# A nanobody against the helical face of an Hpt domain

The site on the Hpt domain-containing protein from Hypnocyclicus thermotrophus posed a problem of mixed chemistry. Its helices displayed aliphatic and aromatic side chains among acids, lysines and asparagines. A binder had to cover the nonpolar patches while offering partners to the polar groups it cut off from water.

Target sequence: MVIIMTNEELKKIFLENNNKILNNLDKNNDNYRQAIHKLCSIAMCFDDDIVIDLSIEIAENKENKKLVKEKLDNLNNYIQINYKNY

Starting nanobody (VHH): QVQLQESGGGLVQPGGSLRLSCAASGSISGARLMGWYRQAPGKQREPVAISVRGGRTGYAEPVKGRFTISRDNAQNKVYLQMNSLKPEDTAVYYCWLDVPGQAPNSWGQGTQVTVSS

Structure prediction before any mutation:
């Protein structure tokens, strides 16, 4: 219970990690690999199959930078609309 | 490869309505997620509306109650009905979709919506 974040905190952390992925798309560095690794872990906290499945697909295709960018952009759009502040 | 083509934009007075269409070159019935975003000059892209497989929809706060997203799987089209338009709705509107297991195709060129008295 105490470990569970608010939706607002979870959204912020997820979007920040997604920005790290986007900012490191053209780099083969530890920041990209770490951000991709965190993607699925943070996604599981949403308890939302769309967030989870899309994040897994991104992580499984981390070497396809065009796919990562486009699906991550779509995921960000979904998060911003579907997870609003209350 | 699925291509998306937006249409239906134009110049309209405040309080007016427009219906945007997004034609897909392939089936949209397998899409997990689809939606609209917009970008005004000098501003960041912002999400507008989403449609989830199963029929659930969601809207950004500035457009709730005024805009409605819908889809026609048989014709492979996504729509955005925009009512009670305001000058702040002025932007280029883009549709997008996500199909599991497929790379996203190219986004369309968008359709300009201009709301001005």
């Amino acid at each position: 219970m105490v470990i569970i974040m608010t939706n607002e905190e979870l959204k912020k952390i997820f979007l920040e990690n997604n920005n790290k992925i986007l900012n490191n798309l053209d780099k083969n560095n530890d920041n990209y690999r770490q951000a991709i690794h965190k993607l699925c872990s943070i996604a599981m906290c949403f308890d939302d199959d769309i967030v989870i499945d899309l994040s897994i697909e991104i992580a499984e295709n981390k070497e396809n930078k065009k796919l990562v960018k486009e699906k991550l952009d779509n995921l960000n759009n979904y998060i911003q609309i579907n997870y609003k502040n209350y | 490869q699925v291509q998306l083509q937006e249409s239906g934009g134009g110049l309209v007075q405040p309080g007016g309505s427009l219906r945007l269409s997004c034609a897909a070159s392939g089936s949209i019935s397998g899409a997990r997620l689809m939606g609209w975003y917009r970008q005004a000059p000098g501003k960041q892209r912002e999400p507008v509306a989403i449609s989830v497989r199963g029929g659930r929809t969601g809207y950004a706060e500035p457009v709730k109650g005024r805009f409605t997203i819908s889809r026609d799987n048989a014709q492979n089209k996504v729509y955005l009905q925009m009512n009670s338009l305001k000058p702040e709705d002025t932007a280029v509107y883009y549709c997008w979709l996500d199909v599991p297991g497929q790379a996203p195709n190219s986004w369309g060129q968008g359709t300009q919506v201009t709301v001005s008295s």

All structures and binding effects described here were computed, not measured. Residues are numbered sequentially along each chain, without an antibody numbering scheme. Each candidate was made from the best design so far, called the reference, and compared with it.

## CDR1 and CDR2 around target Ile50 and Tyr78

Variant Ile50Phe came out about level with the starting design in predicted affinity. The binder's Ile50, in CDR2, lay against target Tyr78 and Ile81. Phenylalanine kept both and reached target Asn82, but binder Pro47 lost target Gln80 and binder Trp96 lost target Asn77. The larger ring seemed to trade contact in one place for contact in another, and it was not kept.

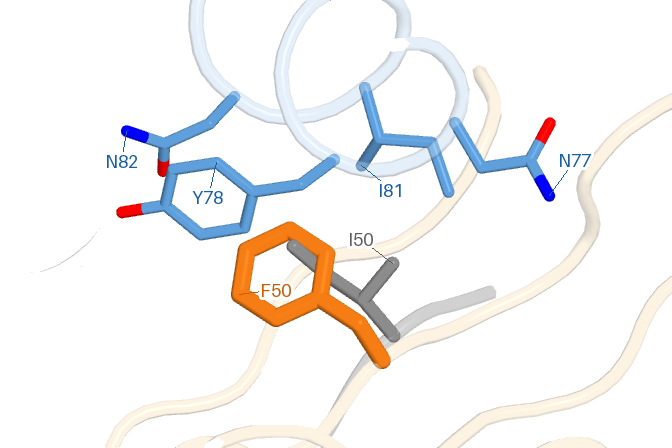
Ile50Phe, with the old side chain in gray, the new one in orange, and target Asn77, Tyr78, Ile81 and Asn82 in blue. Dashes in these pictures mark polar contacts in a single prediction; some don't hold up in repeat predictions, and the text doesn't count them.

Were the binder to take on Arg32Met, the predicted result would be a large loss of binding. Arg32, in CDR1, rested on target Ile50 and Leu54 and formed a salt bridge with target Glu57, although it also sat near the like charge of target Lys71. With methionine, the complex could not be modelled with confidence. A long, flexible chain without the charged tip was apparently insufficient.

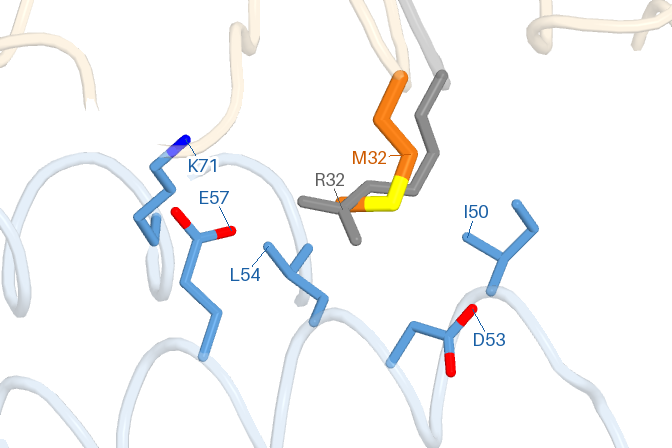
Arg32Met beside target Ile50, Asp53, Leu54, Glu57 and Lys71.

Engineered into the reference, Leu33Ala loosened predicted binding. Leu33, also in CDR1, covered target Ile50 and Tyr78, whereas alanine made no lasting contact. Other contacts appeared, from binder Arg32 to target Asp53, binder Val52 to target Tyr78 and binder Asp98 to target Asn74, but they seemingly could not replace the leucine's hydrophobic packing.

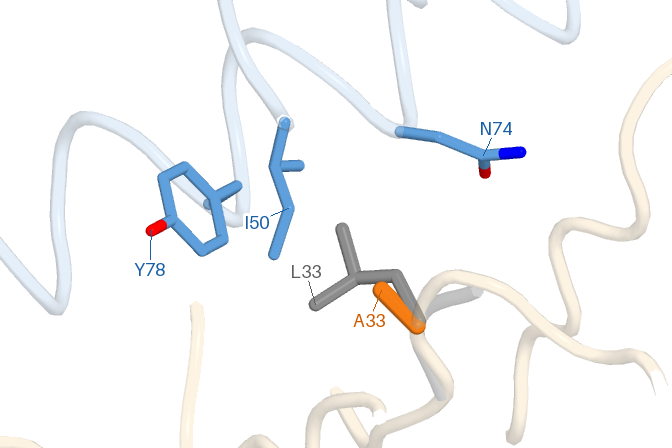
Leu33Ala with target Ile50, Asn74 and Tyr78.

## The edges of the site

Variant Tyr59Arg left predicted affinity about where it was. Tyr59, in CDR2, only grazed target Ile81, and arginine brushed both that residue and target Lys84. Neither side chain was firmly engaged, which may explain why a positive charge near a lysine had little effect. The reference was unchanged.

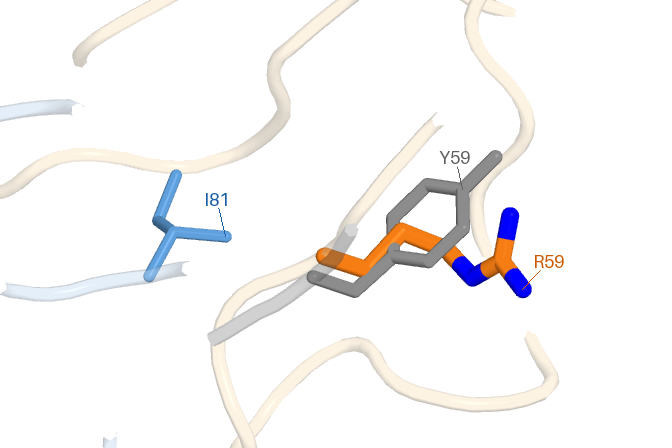
Tyr59Arg next to target Ile81.

With Ala103Met, the binder would be expected to bind much as before. Ala103, in CDR3, sat against target Leu67, and methionine extended that contact to target Lys66, while binder Trp96 lost target Asn77. The extra nonpolar surface brought no evident net benefit, and alanine stayed.

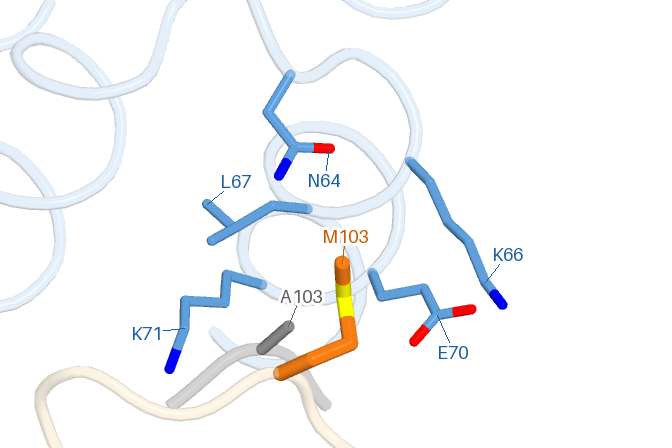
Ala103Met among target Asn64, Lys66, Leu67, Glu70 and Lys71.

## The arginines of CDR1 and CDR2

Introduced into the reference, Arg32Ile sharply weakened predicted binding. Isoleucine might in principle have suited target Ile50 and Leu54, but it could not reproduce the arginine's salt bridge to target Glu57, and no reliable binding geometry emerged. As with methionine, the result suggested that hydrophobicity alone did not serve this position.

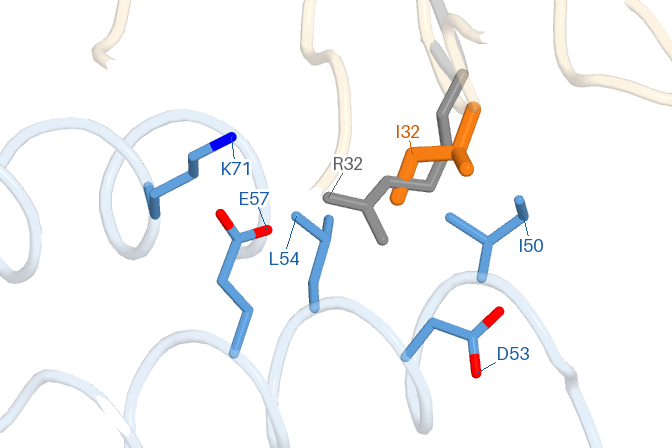
Arg32Ile with target Ile50, Asp53, Leu54, Glu57 and Lys71.

Variant Arg56Val lost predicted affinity. Arg56, in CDR2, hydrogen-bonded to target Tyr78 and Asn82, while the short, nonpolar valine had no stable hold on the target. Binder Val52 gained contact with target Tyr78, and binder Pro47 lost target Gln80. The missing reach and hydrogen bonds were the likeliest cause of the decline.

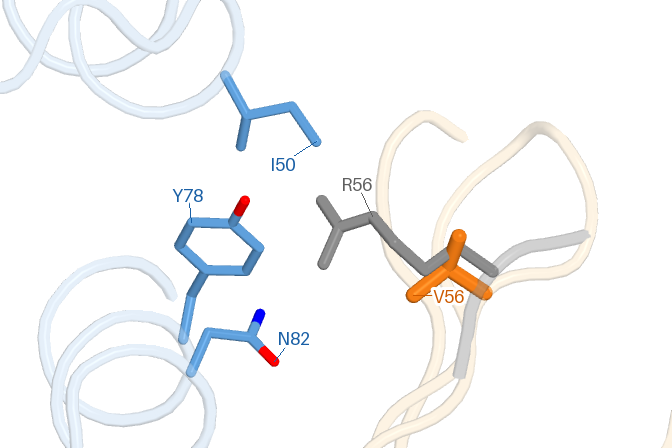
Arg56Val near target Ile50, Tyr78 and Asn82.

## CDR3 and the facing helices

Were the binder to carry Asp98Gly, a large loss of binding would be expected. Asp98 formed a salt bridge with target Lys71 and leaned on target Leu54. The glycine candidate could not be placed on the target with confidence. Glycine removed the charge and may also have made CDR3 more flexible, and this candidate alone could not separate the two effects.

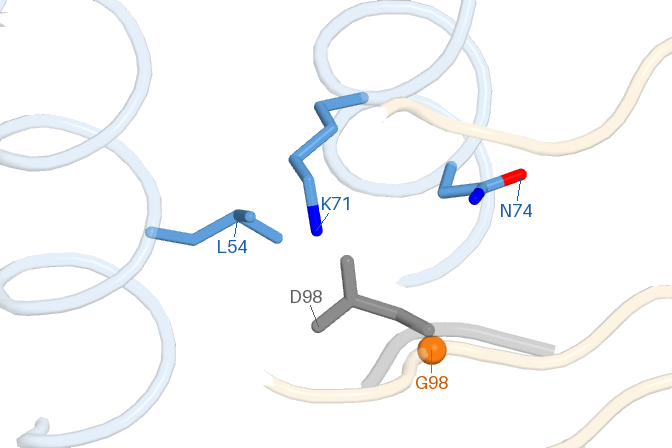
Asp98Gly laid onto the earlier design's pose, with target Leu54, Lys71 and Asn74.

Built into the reference, Pro104Thr tightened predicted binding. Pro104 had only skimmed target Lys66, Glu70 and Asn74. Threonine made a backbone hydrogen bond to target Glu70, and binder Asp98 gained both packing and a hydrogen bond with target Asn74. Replacing proline frees a backbone NH and relaxes the chain, which plausibly let the loop settle against the helix. This candidate became the reference.

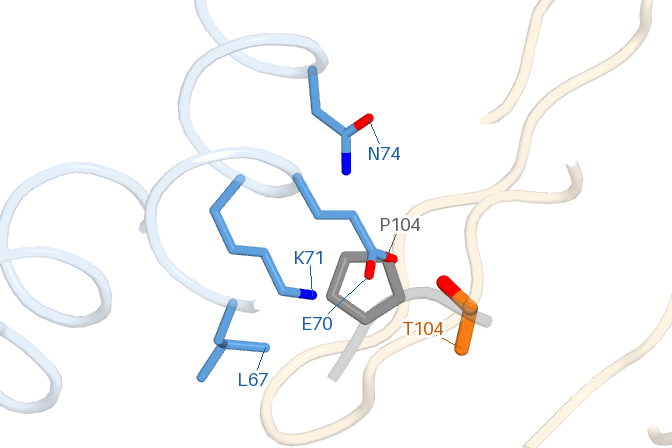
Pro104Thr alongside target Leu67, Glu70, Lys71 and Asn74.

Variant Asp98Phe showed a steep fall in predicted affinity. In the new reference, Asp98 paired with target Lys71 and hydrogen-bonded to target Asn74. A phenyl ring could do neither, and the modelled complex was uncertain. Bulk served no better than the absence of a side chain had, which pointed to the carboxylate as the important feature.

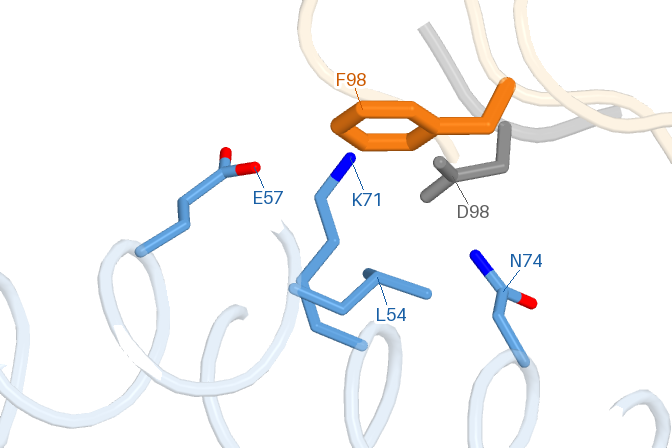
Asp98Phe laid onto the earlier design's pose, with target Leu54, Glu57, Lys71 and Asn74.

Giving the binder Gly101Leu produced essentially no change in predicted binding. Gly101 made a backbone hydrogen bond to target Glu57. Leucine retained it and added packing against the same glutamate, an acidic residue that probably offered little reward for a hydrophobic neighbour. The mutation was not carried forward.

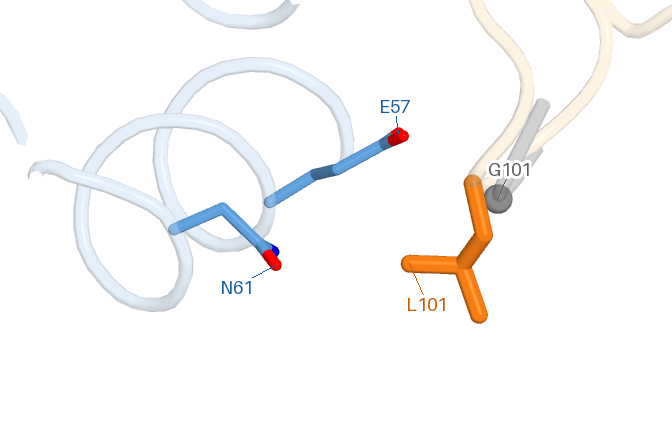
Gly101Leu beside target Glu57 and Asn61.

Placed in the reference, Asn105Asp loosened predicted binding. Asn105, in CDR3, had no persistent contact with the target. Aspartate formed a salt bridge with target Lys38, outside the original site, and the nanobody sat differently on the target. The new ion pair therefore belonged to another, apparently poorer, arrangement and could not be read as an addition to the existing interface.

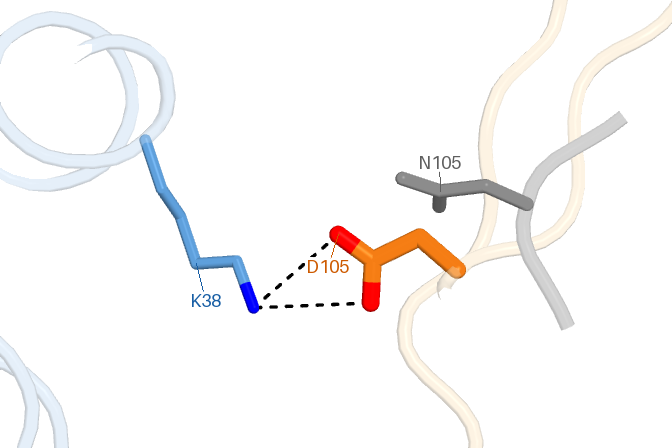
Asn105Asp with target Lys38, the old binder laid onto the new pose.

Variant Asp98Ala suffered a large drop in predicted affinity. Alanine could supply neither the salt bridge to target Lys71 nor the hydrogen bond to target Asn74, and the candidate found no convincing placement. Since alanine lacks both glycine's flexibility and phenylalanine's bulk, loss of the carboxylate was the simplest explanation for all three results.

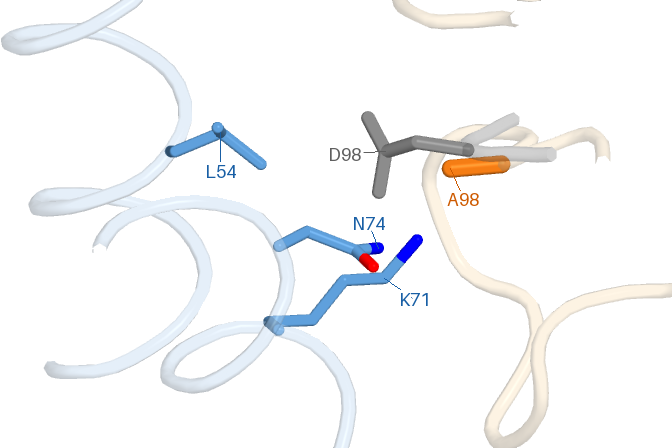
Asp98Ala with target Leu54, Lys71 and Asn74.

## The flanks at target Lys84 and Glu70

Were the binder to adopt Tyr59Asp, the computed result would be an improvement in binding. In this reference, Tyr59 made a backbone hydrogen bond to target Lys84, a loop residue. Aspartate kept that bond and added a salt bridge to the lysine, and binder Lys64 no longer lay close to that like charge. Arginine at position 59 had changed little, so the gain probably came from the negative charge more than from removing the ring. Tyr59Asp joined Pro104Thr in the reference.

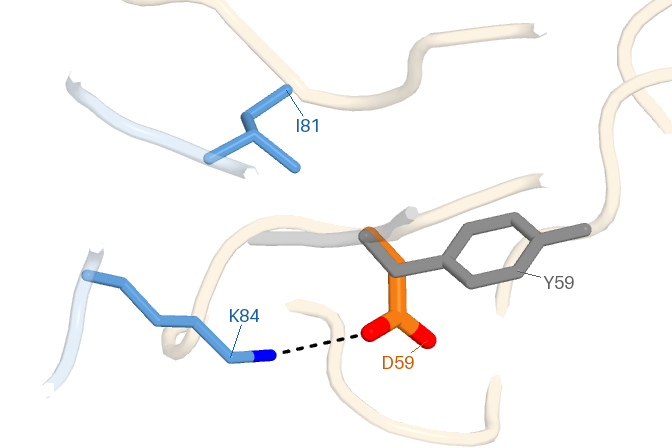
Tyr59Asp next to target Ile81 and Lys84.

Engineered into this reference, Asn105Ser preserved predicted binding. Asn105 made only glancing contact with target Glu70, and serine had no consistent partner, although binder Thr104 gained a hydrogen bond to target Asn74. A small neutral residue appeared to be tolerated, but asparagine was retained.

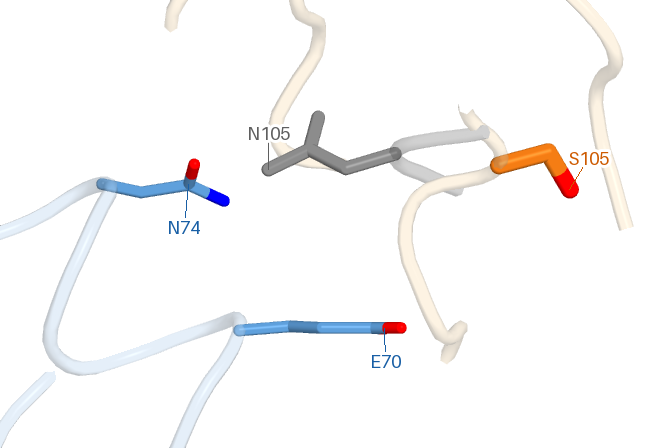
Asn105Ser near target Glu70 and Asn74.

Variant Asn105Asp, now made alongside Tyr59Asp, gave a large loss of predicted affinity. The light contact with target Glu70 gave way to a salt bridge with target Lys38, again in a different binding arrangement. Because serine had been tolerated, the added charge was the likely culprit, perhaps repelled by target Glu70 as well as drawn toward the lysine.

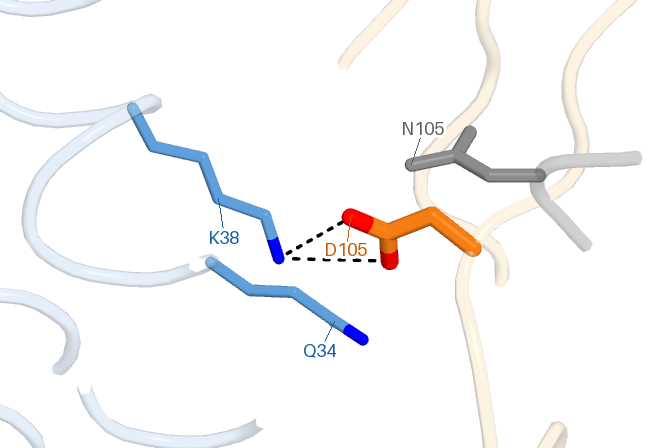
Asn105Asp with target Gln34 and Lys38, the old binder laid onto the new pose.

## The rim of the patch at target Ile50

With Arg32Val, the binder would be expected to bind far more weakly. Valine still touched target Ile50 but gave up target Leu54 and the salt bridge to target Glu57. Binder Leu33 spread onto target Leu54 and Asn74, and binder Tyr37 hydrogen-bonded to target Asn77. Meanwhile binder Glu61 lost its salt bridge to target Lys84, and binder Pro47 and Trp96 lost target Gln80 and Asn77, respectively. As with methionine and isoleucine, any relief of repulsion from target Lys71 seemed too small to offset losing the arginine's interactions.

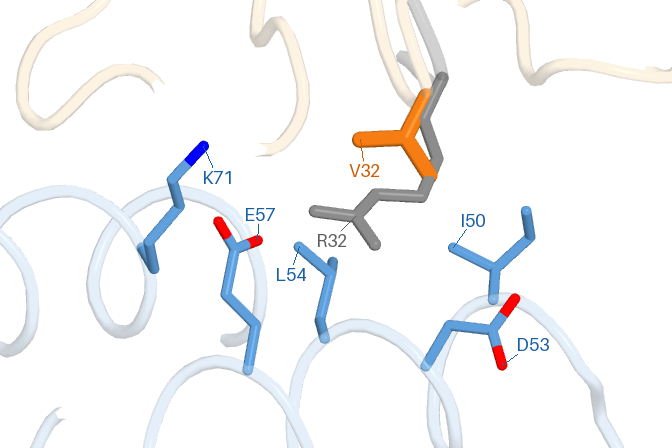
Arg32Val beside target Ile50, Asp53, Leu54, Glu57 and Lys71.

Introduced into the reference, Val52Asn strengthened predicted binding. Val52, in CDR2, touched target Ile50. Asparagine kept that contact and both lay against target Tyr78 and hydrogen-bonded to it. Binder Arg32 gained packing and a salt bridge with target Asp53, and framework Tyr37 bonded to target Asn77. In exchange, binder Arg56 lost its hydrogen bonds to target Tyr78 and Asn82, and binder Pro47 lost target Gln80. A small amide plausibly suited the partly polar tyrosine, though the wider rearrangement may have shared in the gain. The mutation was carried forward.

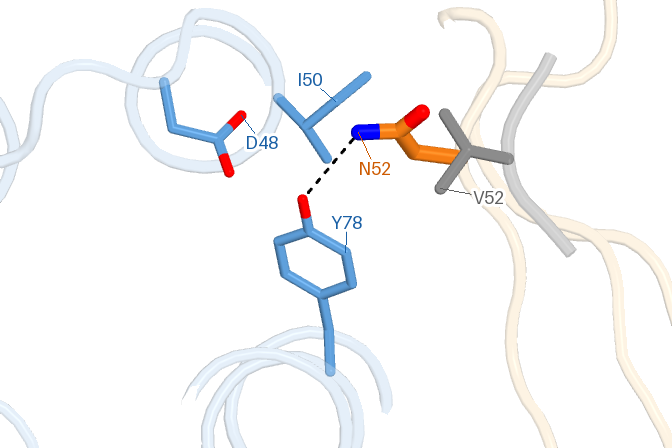
Val52Asn among target Asp48, Ile50 and Tyr78.

## The CDR3 backbone at target Glu57

Variant Gly101Ser roughly matched the reference in predicted affinity and was not adopted. Serine made the same backbone hydrogen bond to target Glu57 as glycine. Together with the leucine result, this suggested that the main chain did the work at this position.

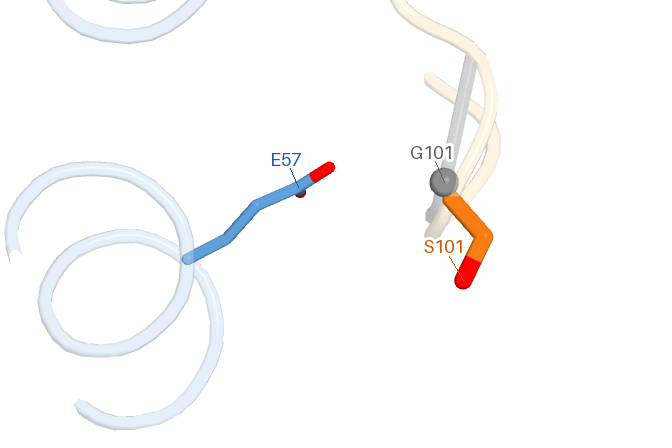
Gly101Ser next to target Glu57.

## The assembled interface

The best design carried Val52Asn, Tyr59Asp and Pro104Thr. Its predicted binding was far better than that of the starting nanobody, and its interface was modelled with confidence.

Final sequence: QVQLQESGGGLVQPGGSLRLSCAASGSISGARLMGWYRQAPGKQREPVAISNRGGRTGDAEPVKGRFTISRDNAQNKVYLQMNSLKPEDTAVYYCWLDVPGQATNSWGQGTQVTVSS

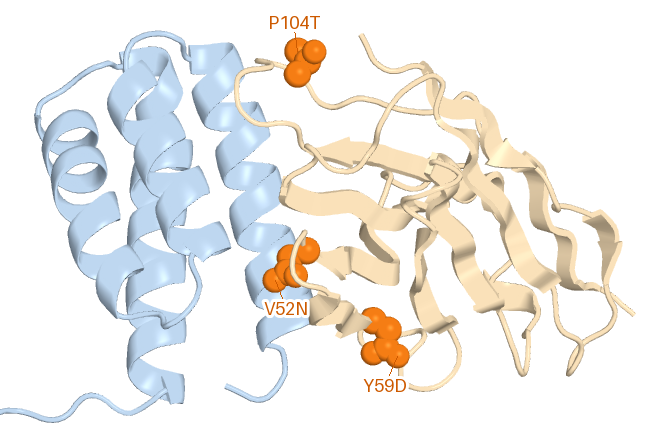
The whole final complex, with the target in pale blue, the binder in pale orange and the side chains changed by Val52Asn, Tyr59Asp and Pro104Thr as orange spheres.

Some contacts in this complex differed from those seen along the way. Binder Arg56 hydrogen-bonded to the backbone of target Asn82 and rested against that residue and target Tyr83. In CDR3, it was Asn105 instead of Thr104 that bonded to target Glu70 and Asn74. The benefit of Pro104Thr may therefore have come from how the loop sat as a whole more than from any single bond.

## What the target wants from a binder

Above all, the predictions favored keeping two charged binder residues. Arg32 laid its long chain over target Ile50 and Leu54 and paired with target Asp53 and Glu57, while Asp98 engaged target Lys71 and Asn74. Every replacement tried at either position was uncharged and caused a large predicted loss. Around target Ile50, Tyr78 and Asn82, the predictions preferred a leucine-sized hydrophobe at binder position 33, a hydrogen-bonding amide at 52 and a long polar side chain at 56. They also favored an acid at 59, facing target Lys84, and threonine over proline at 104.

Extra bulk at binder positions 50, 101 and 103 was tolerated but earned no predicted gain. The changes to avoid were nonpolar replacements for Arg32 or Asp98, short nonpolar side chains at 33 or 56, and an acid at 105, which in both backgrounds moved the modelled nanobody into a less favorable arrangement involving target Lys38.